The target is a toxin from Gammaproteobacteria: MSLFLISRAARGDLKNIAAYTQKTWGTEQRRSYIKELDRTFLFLAENPMSGTPCDYIISGLKKHRHESHTIFYENKDNSIFIVRVLHKSMDTESQLEKP

The starting nanobody, numbered sequentially along its chain, is: EVQLVESGGGLVQPGRSLTLSCAASGFTVSDSSLGWYRQAPGKQRELVAAILDGRTKYADSVKGRFTISRDNAKNSIYLQMNSLRPEDTALYYCAASEFGGFNEFDYWGQGTQVTVSS

The two are predicted to dock like this:
Amino acid sequence: MSLFLISRAARGDLKNIAAYTQKTWGTEQRRSYIKELDRTFLFLAENPMSGTPCDYIISGLKKHRHESHTIFYENKDNSIFIVRVLHKSMDTESQLEKP
Amino acid sequence: EVQLVESGGGLVQPGRSLTLSCAASGFTVSDSSLGWYRQAPGKQRELVAAILDGRTKYADSVKGRFTISRDNAKNSIYLQMNSLRPEDTALYYCAASEFGGFNEFDYWGQGTQVTVSS
């Protein structure tokens, strides 16, 4: 069963998303959205080819949209590695060049 | 405040079993990434087992011998360690995070020592 790993940058992205969601819609929406993201990460771990290739940014990078955010990930052995989780309005190339 | 308190360590003979427990307070284990880590003298801390949303990950060195579990009613995490070997000797830590996946954890216990020796 495939699992996911998370970069420190992506963990920071998730903390920011959670804080914004809680401030805007409350604690239950925060919990629900984070659970949805975790389930999406698990889905991508089991279906790593389902993302859209982003080799023009970083070789081997893939992306997948979840609601207002785009999940950027790559394959790592028997798992996937979540590189970033960025709002759809963000400048992807600028954000992905910041580790 | 978040606290993780490990227990159940001790001195055991090779081939025997131990169960480690981790009592959590200040957060709900069912909503979290949870893990057990160990650190042997002179070595880096390594992941032993992790659990998120019913899925588990194990270090290759412990697969088939160790089992991670949680008890949501007791807000606790467990590590069942069977067929213990001298190389399992280490300080074992419980870890948790809301956003950690299977590799990033925010909260750590103080550790419980497991020593496997004749």

All structures and binding outcomes described here are computed, not measured.

## F99->D

The binder's F99, in CDR3, rests against the target's helical residues L14, K15, A18 and I34. What does F99->D do?

It is predicted to impair binding, so the starting design remains the parent, the best design so far. The variant cannot be placed reliably on the target, but a small, charged side chain probably suits this largely nonpolar patch poorly.

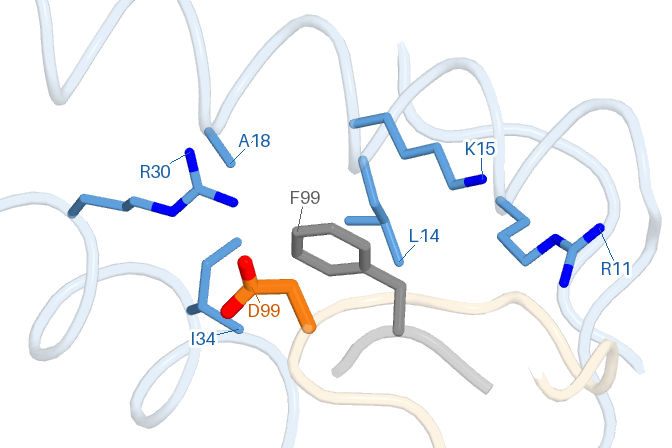
F99->D, laid onto the parent's pose near target L14, K15, A18 and I34, with the old side chain gray, the new one orange and target residues blue. In every panel, a dashed line is a polar contact in that particular model; the discussion ignores those that don't recur across predictions.

## D53->Q and E104->Y

In CDR2, D53 grazes target R39 and L42, while E104 in CDR3 touches target I6 and forms a salt bridge with R11. How do D53->Q and E104->Y fare together?

Predicted affinity rises, and both mutations are kept. Q53 hydrogen-bonds to the backbone of target K35 and meets L42, while Y104 lies against I6 and R11. These contacts may outweigh the lost salt bridges, including one between binder D106 and target K15.

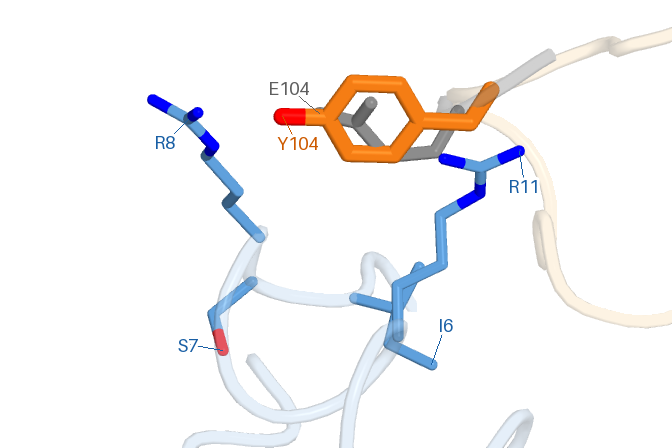
E104->Y beside target I6, S7, R8 and R11.

## S32->Y and R55->Y

S32 in CDR1 makes no lasting contact, whereas R55 in CDR2 touches target L42 and pairs with the charge of E46. What follows from S32->Y and R55->Y?

The variant is predicted to bind better and becomes the parent. Y55 sits against L42 and E46, hydrogen-bonding to the latter, while Y32 finds no steady partner. A ring with a polar tip plausibly suits that mixed surface, though neither mutation is tested alone.

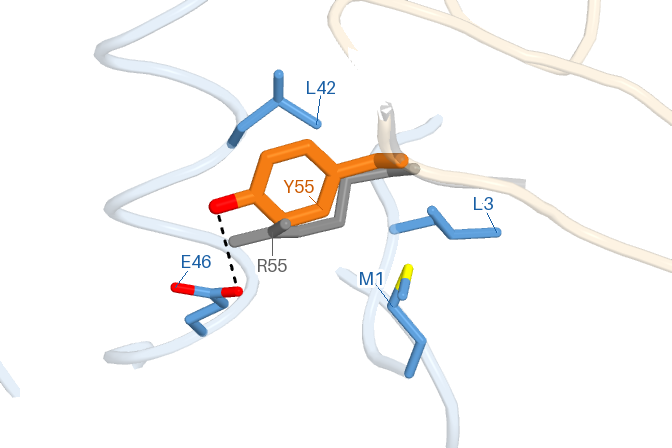
R55->Y beside target L3, L42 and E46.

## G100->F and N103->F

Binder G100 only brushes target I6 and R11, and binder N103 touches L5 and hydrogen-bonds to the I6 backbone. How does the interface respond to G100->F and N103->F?

Predicted affinity falls sharply, and the parent stays. No dependable pose emerges. The two rings may crowd the loop, and phenylalanine's side chain cannot hydrogen-bond to the target's strand as asparagine's can.

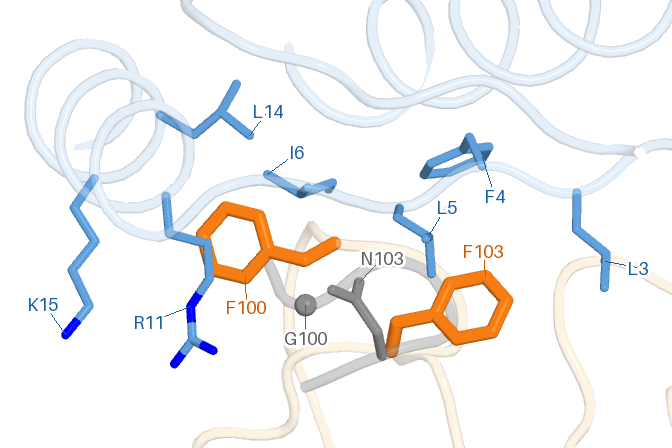
G100->F and N103->F near target L5, I6 and R11.

## D31->Y and F99->R

In CDR1, D31 forms salt bridges with target R31 and K35, while binder F99 covers the patch around target L14. What happens with D31->Y and F99->R?

The pair is predicted to weaken binding greatly and is dropped. The modelled arrangement is uncertain, but removing an acid and adding a base probably works against this positively charged face of the target.

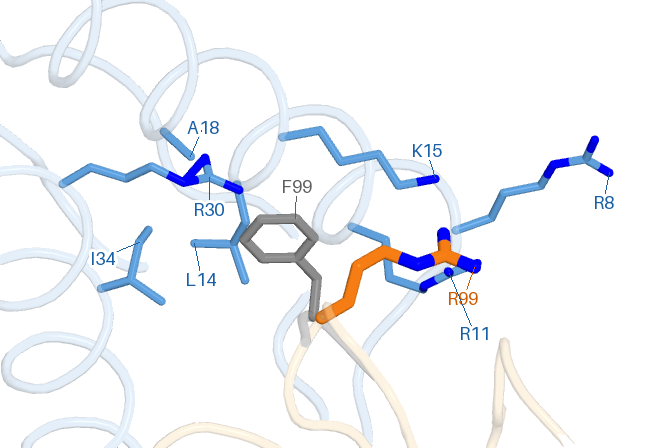
F99->R, laid onto the parent's pose near target R11, L14, K15 and I34.

## Q53->D and K57->Y

Binder Q53 contacts the target's K35 backbone and L42, and K57 in CDR2 leans on target L3. Do Q53->D and K57->Y help or hurt?

This variant is inferior by the score and is set aside. D53 trades the backbone hydrogen bond for a salt bridge with target R39, and Y57 still touches L3. Binder Y55 loses its hydrogen bond to E46 and binder F102 its packing with F4, perhaps costing more than the bridge returns.

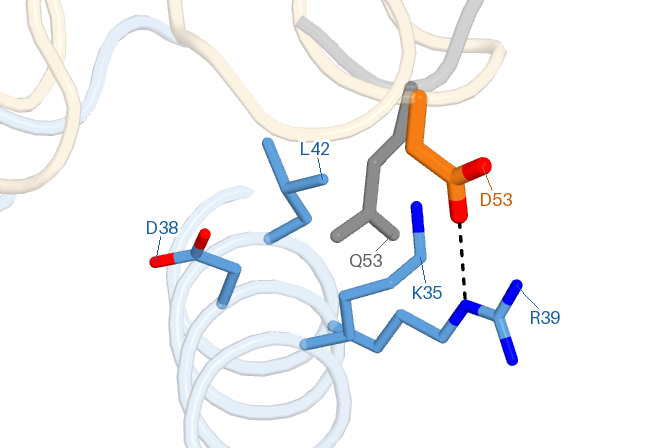
Q53->D beside target K35, R39 and L42.

## D31->L and G100->A

Binder D31 pairs with target R31 and K35, while binder G100 skims I6 and R11. What is the effect of D31->L with G100->A?

The variant is predicted to bind much worse, so neither mutation stays. L31 touches R31 but makes neither salt bridge, and A100 scarcely reaches I6. Lost charge pairing, reduced loop flexibility or both could be responsible.

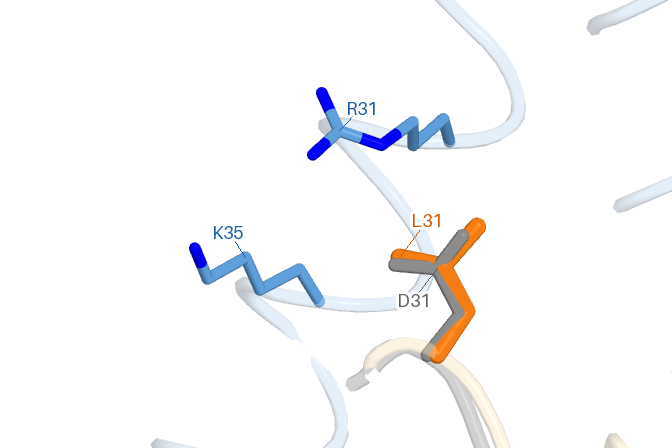
D31->L beside target R31 and K35.

## E98->I and D106->T

In CDR3, E98 forms a salt bridge with target R30, and D106 with target R11. How does a variant with E98->I and D106->T compare?

It is far inferior by the score, and the parent stands. Both new side chains make only glancing contact. Binder S97 gains a hydrogen bond to R11, while binder L52 loses touch with target L42. The missing salt bridges are the likeliest cost.

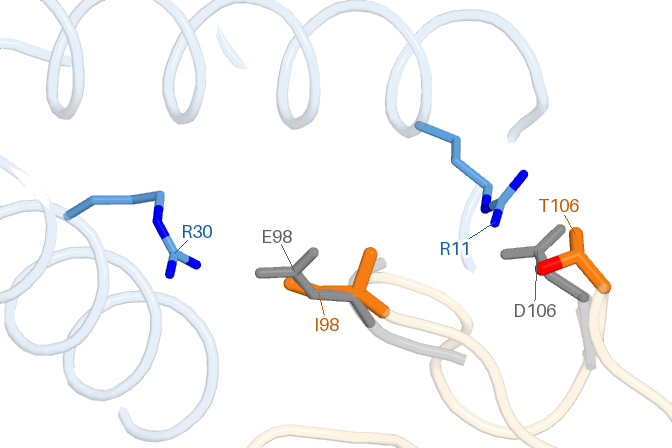
E98->I and D106->T beside target R11 and R30.

## G101->M and N103->E

Binder G101 lightly touches target F4 and I6, and binder N103 engages L5 and the I6 backbone. Where do G101->M and N103->E lead?

Together they are predicted to impair binding severely and are discarded. Without a trustworthy pose, the cause is open: methionine may be too bulky, and glutamate's charged side chain cannot donate a hydrogen bond.

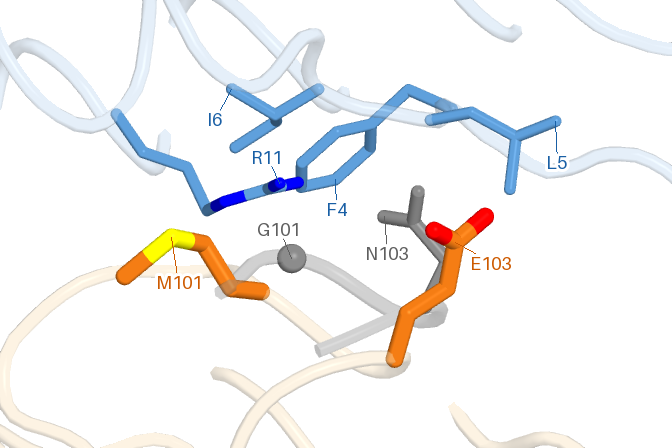
G101->M and N103->E near target F4, L5 and I6.

## F99->Y

Binder F99 still lies against target L14, K15, A18 and I34. What comes of adding a hydroxyl through F99->Y?

The mutation is predicted to strengthen binding and joins the parent. Y99 retains L14, K15 and A18 but no longer packs against I34. An aromatic ring seems to suit this patch, although the contacts do not explain tyrosine's advantage.

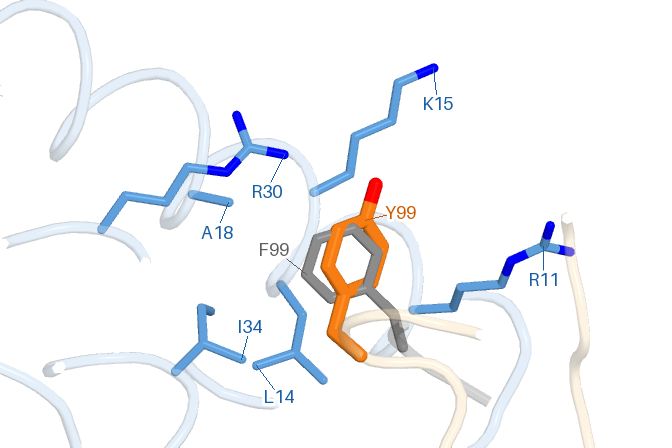
F99->Y beside target L14, K15, A18 and I34.

## D106->L

Binder D106 pairs with the charge of target R11. How does the similarly shaped but nonpolar side chain of D106->L perform?

Predicted affinity falls, so aspartate stays. L106 hardly contacts R11, and with no other mutation present, the result suggests that the salt bridge contributes.

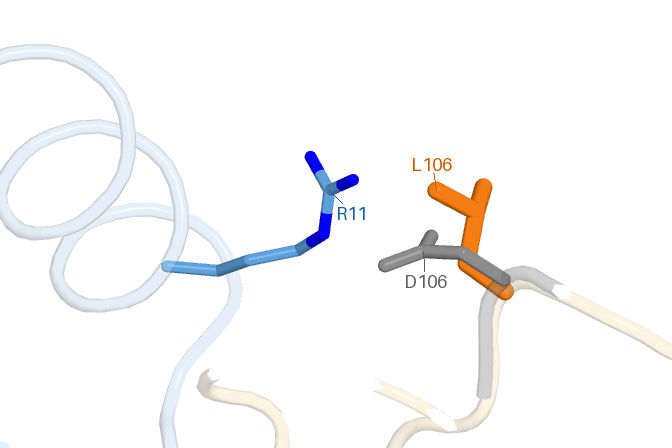
D106->L beside target R11.

## G101->M

Binder G101 has only marginal contact with target F4 and I6. What does G101->M do by itself?

It is predicted to weaken binding greatly and is not kept. The variant has no well-defined placement. Glycine may permit a close approach or a backbone turn that methionine cannot, so sparse contacts need not mean spare room.

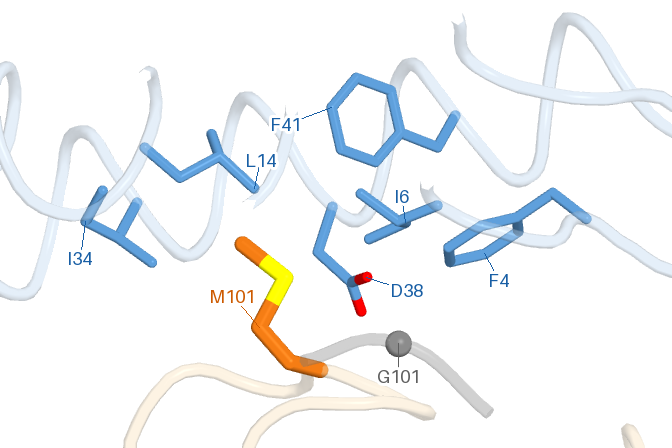
G101->M near target F4, I6, D38 and F41.

## L52->F and Y104->R

In CDR2, L52 nestles against target F4, D38 and L42, while binder Y104 lies along I6, R8 and R11. What results from L52->F and Y104->R?

Predicted affinity falls steeply, leaving the parent in place. F52 keeps the same partners. R104 hydrogen-bonds to the I6 backbone but sits near the positive charges of R8 and R11, and binder Q53, Y99 and F102 each lose an interaction. Repulsion is a plausible cause, though the larger F52 may contribute.

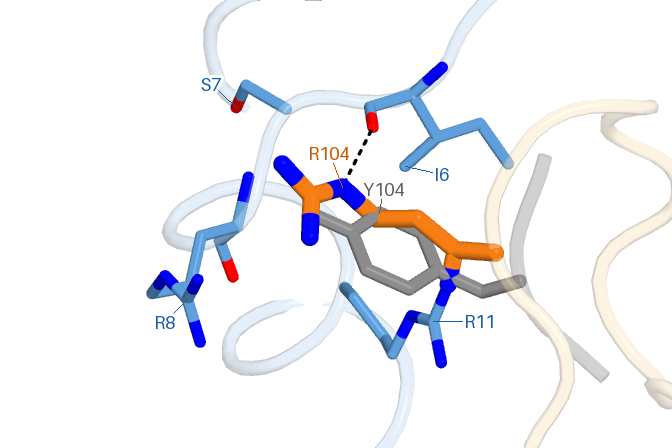
Y104->R beside target I6, S7, R8 and R11.

## N103->S

Binder N103 touches target L5 and hydrogen-bonds to the I6 backbone. Does shortening it through N103->S matter?

The variant is predicted to bind worse, so asparagine remains. S103 keeps a hydrogen bond to that backbone but packs against I6 instead of L5, and binder F102 loses its packing with target F4. Asparagine may seat the loop better along the strand.

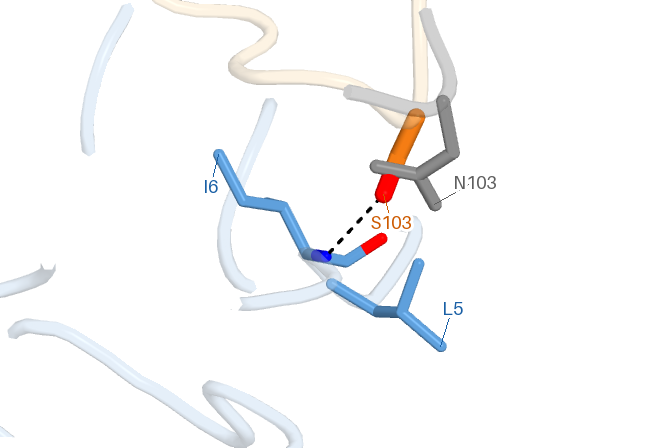
N103->S beside target L5 and I6.

## G101->I

Binder G101 sits just within reach of target F4 and I6. What about a branched side chain, through G101->I?

The variant is far inferior by the score and is dropped. As with methionine, no reliable pose is found, supporting the idea that this position needs glycine's smallness or flexibility.

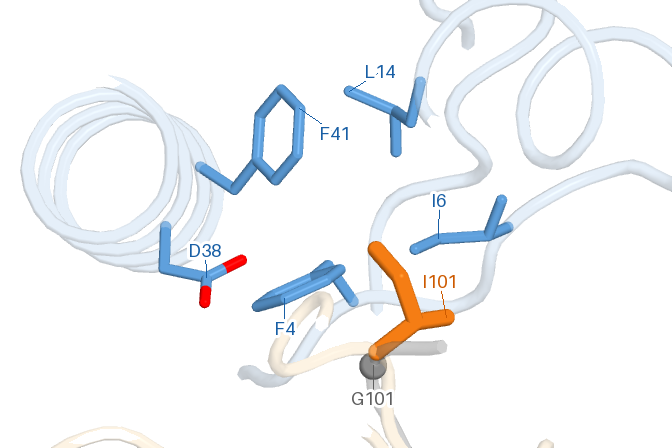
G101->I, laid onto the parent's pose near target F4, I6, D38 and F41.

## Y55->F and E98->Q

Binder Y55 touches target L3 and L42 and hydrogen-bonds to E46, while binder E98 pairs with R30. How do Y55->F and E98->Q turn out?

They are predicted to impair binding, and neither is retained. F55 keeps only L42, and Q98 gives up the salt bridge. Binder Q98 and Y99 gain backbone hydrogen bonds to target R11, apparently too little to offset the lost polar contacts, which include binder Q53's bond to K35.

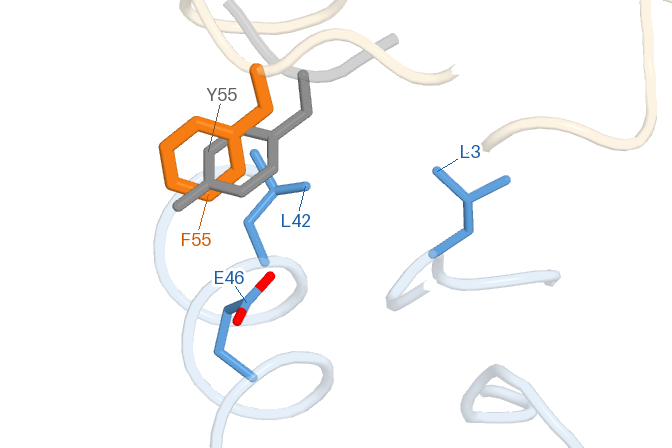
Y55->F beside target L3, L42 and E46.

## L52->K and Q53->E

Binder L52 contacts target F4, D38 and L42, and its neighbor Q53 hydrogen-bonds to the K35 backbone. What happens when L52->K and Q53->E introduce charges?

The variant is predicted to bind much worse and is not adopted. K52 forms a salt bridge with target D38, and E53 with R39, but K52 leaves L42 and the bond to K35 disappears. The bridges may not repay those losses and the cost of partly burying charges.

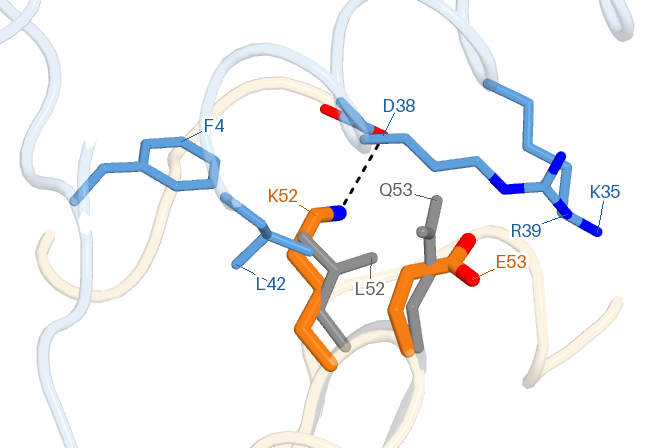
L52->K and Q53->E beside target K35, D38, R39 and L42.

## What the predictions favor

The best design carries S32->Y, D53->Q, R55->Y, F99->Y and E104->Y: EVQLVESGGGLVQPGRSLTLSCAASGFTVSDYSLGWYRQAPGKQRELVAAILQGYTKYADSVKGRFTISRDNAKNSIYLQMNSLRPEDTALYYCAASEYGGFNYFDYWGQGTQVTVSS

It is predicted to bind much better than the starting nanobody, with moderate confidence in its modelled interface.

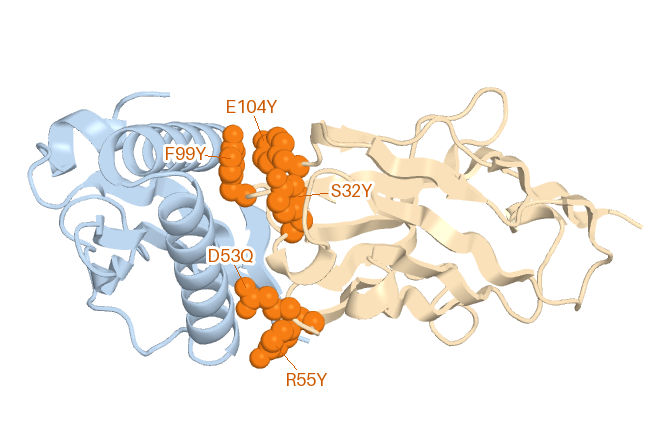
The final complex, with the target pale blue, the binder pale orange and side chains that differ from the start as orange spheres.

The predictions favor tyrosines where the target mixes nonpolar and charged groups: binder Y99 against L14, K15 and A18, Y104 against I6, R8 and R11, and Y55 against L3, L42 and E46. Around target L42, they favor the binder's nonpolar L52 and neutral, hydrogen-bonding Q53. Of these positions, only 99 is tested alone.

Acids at binder positions 31, 98 and 106 complement target K35, R30 and R11. Along the target's L3 to I6 strand, binder K57 and F102 supply packing, and N103 adds a hydrogen bond to the backbone.

The predictions argue against removing those acids, placing arginine at binder position 99 or 104, or trading packing for new salt bridges in CDR2. They also favor keeping glycine at binder position 101 and, less certainly, at 100.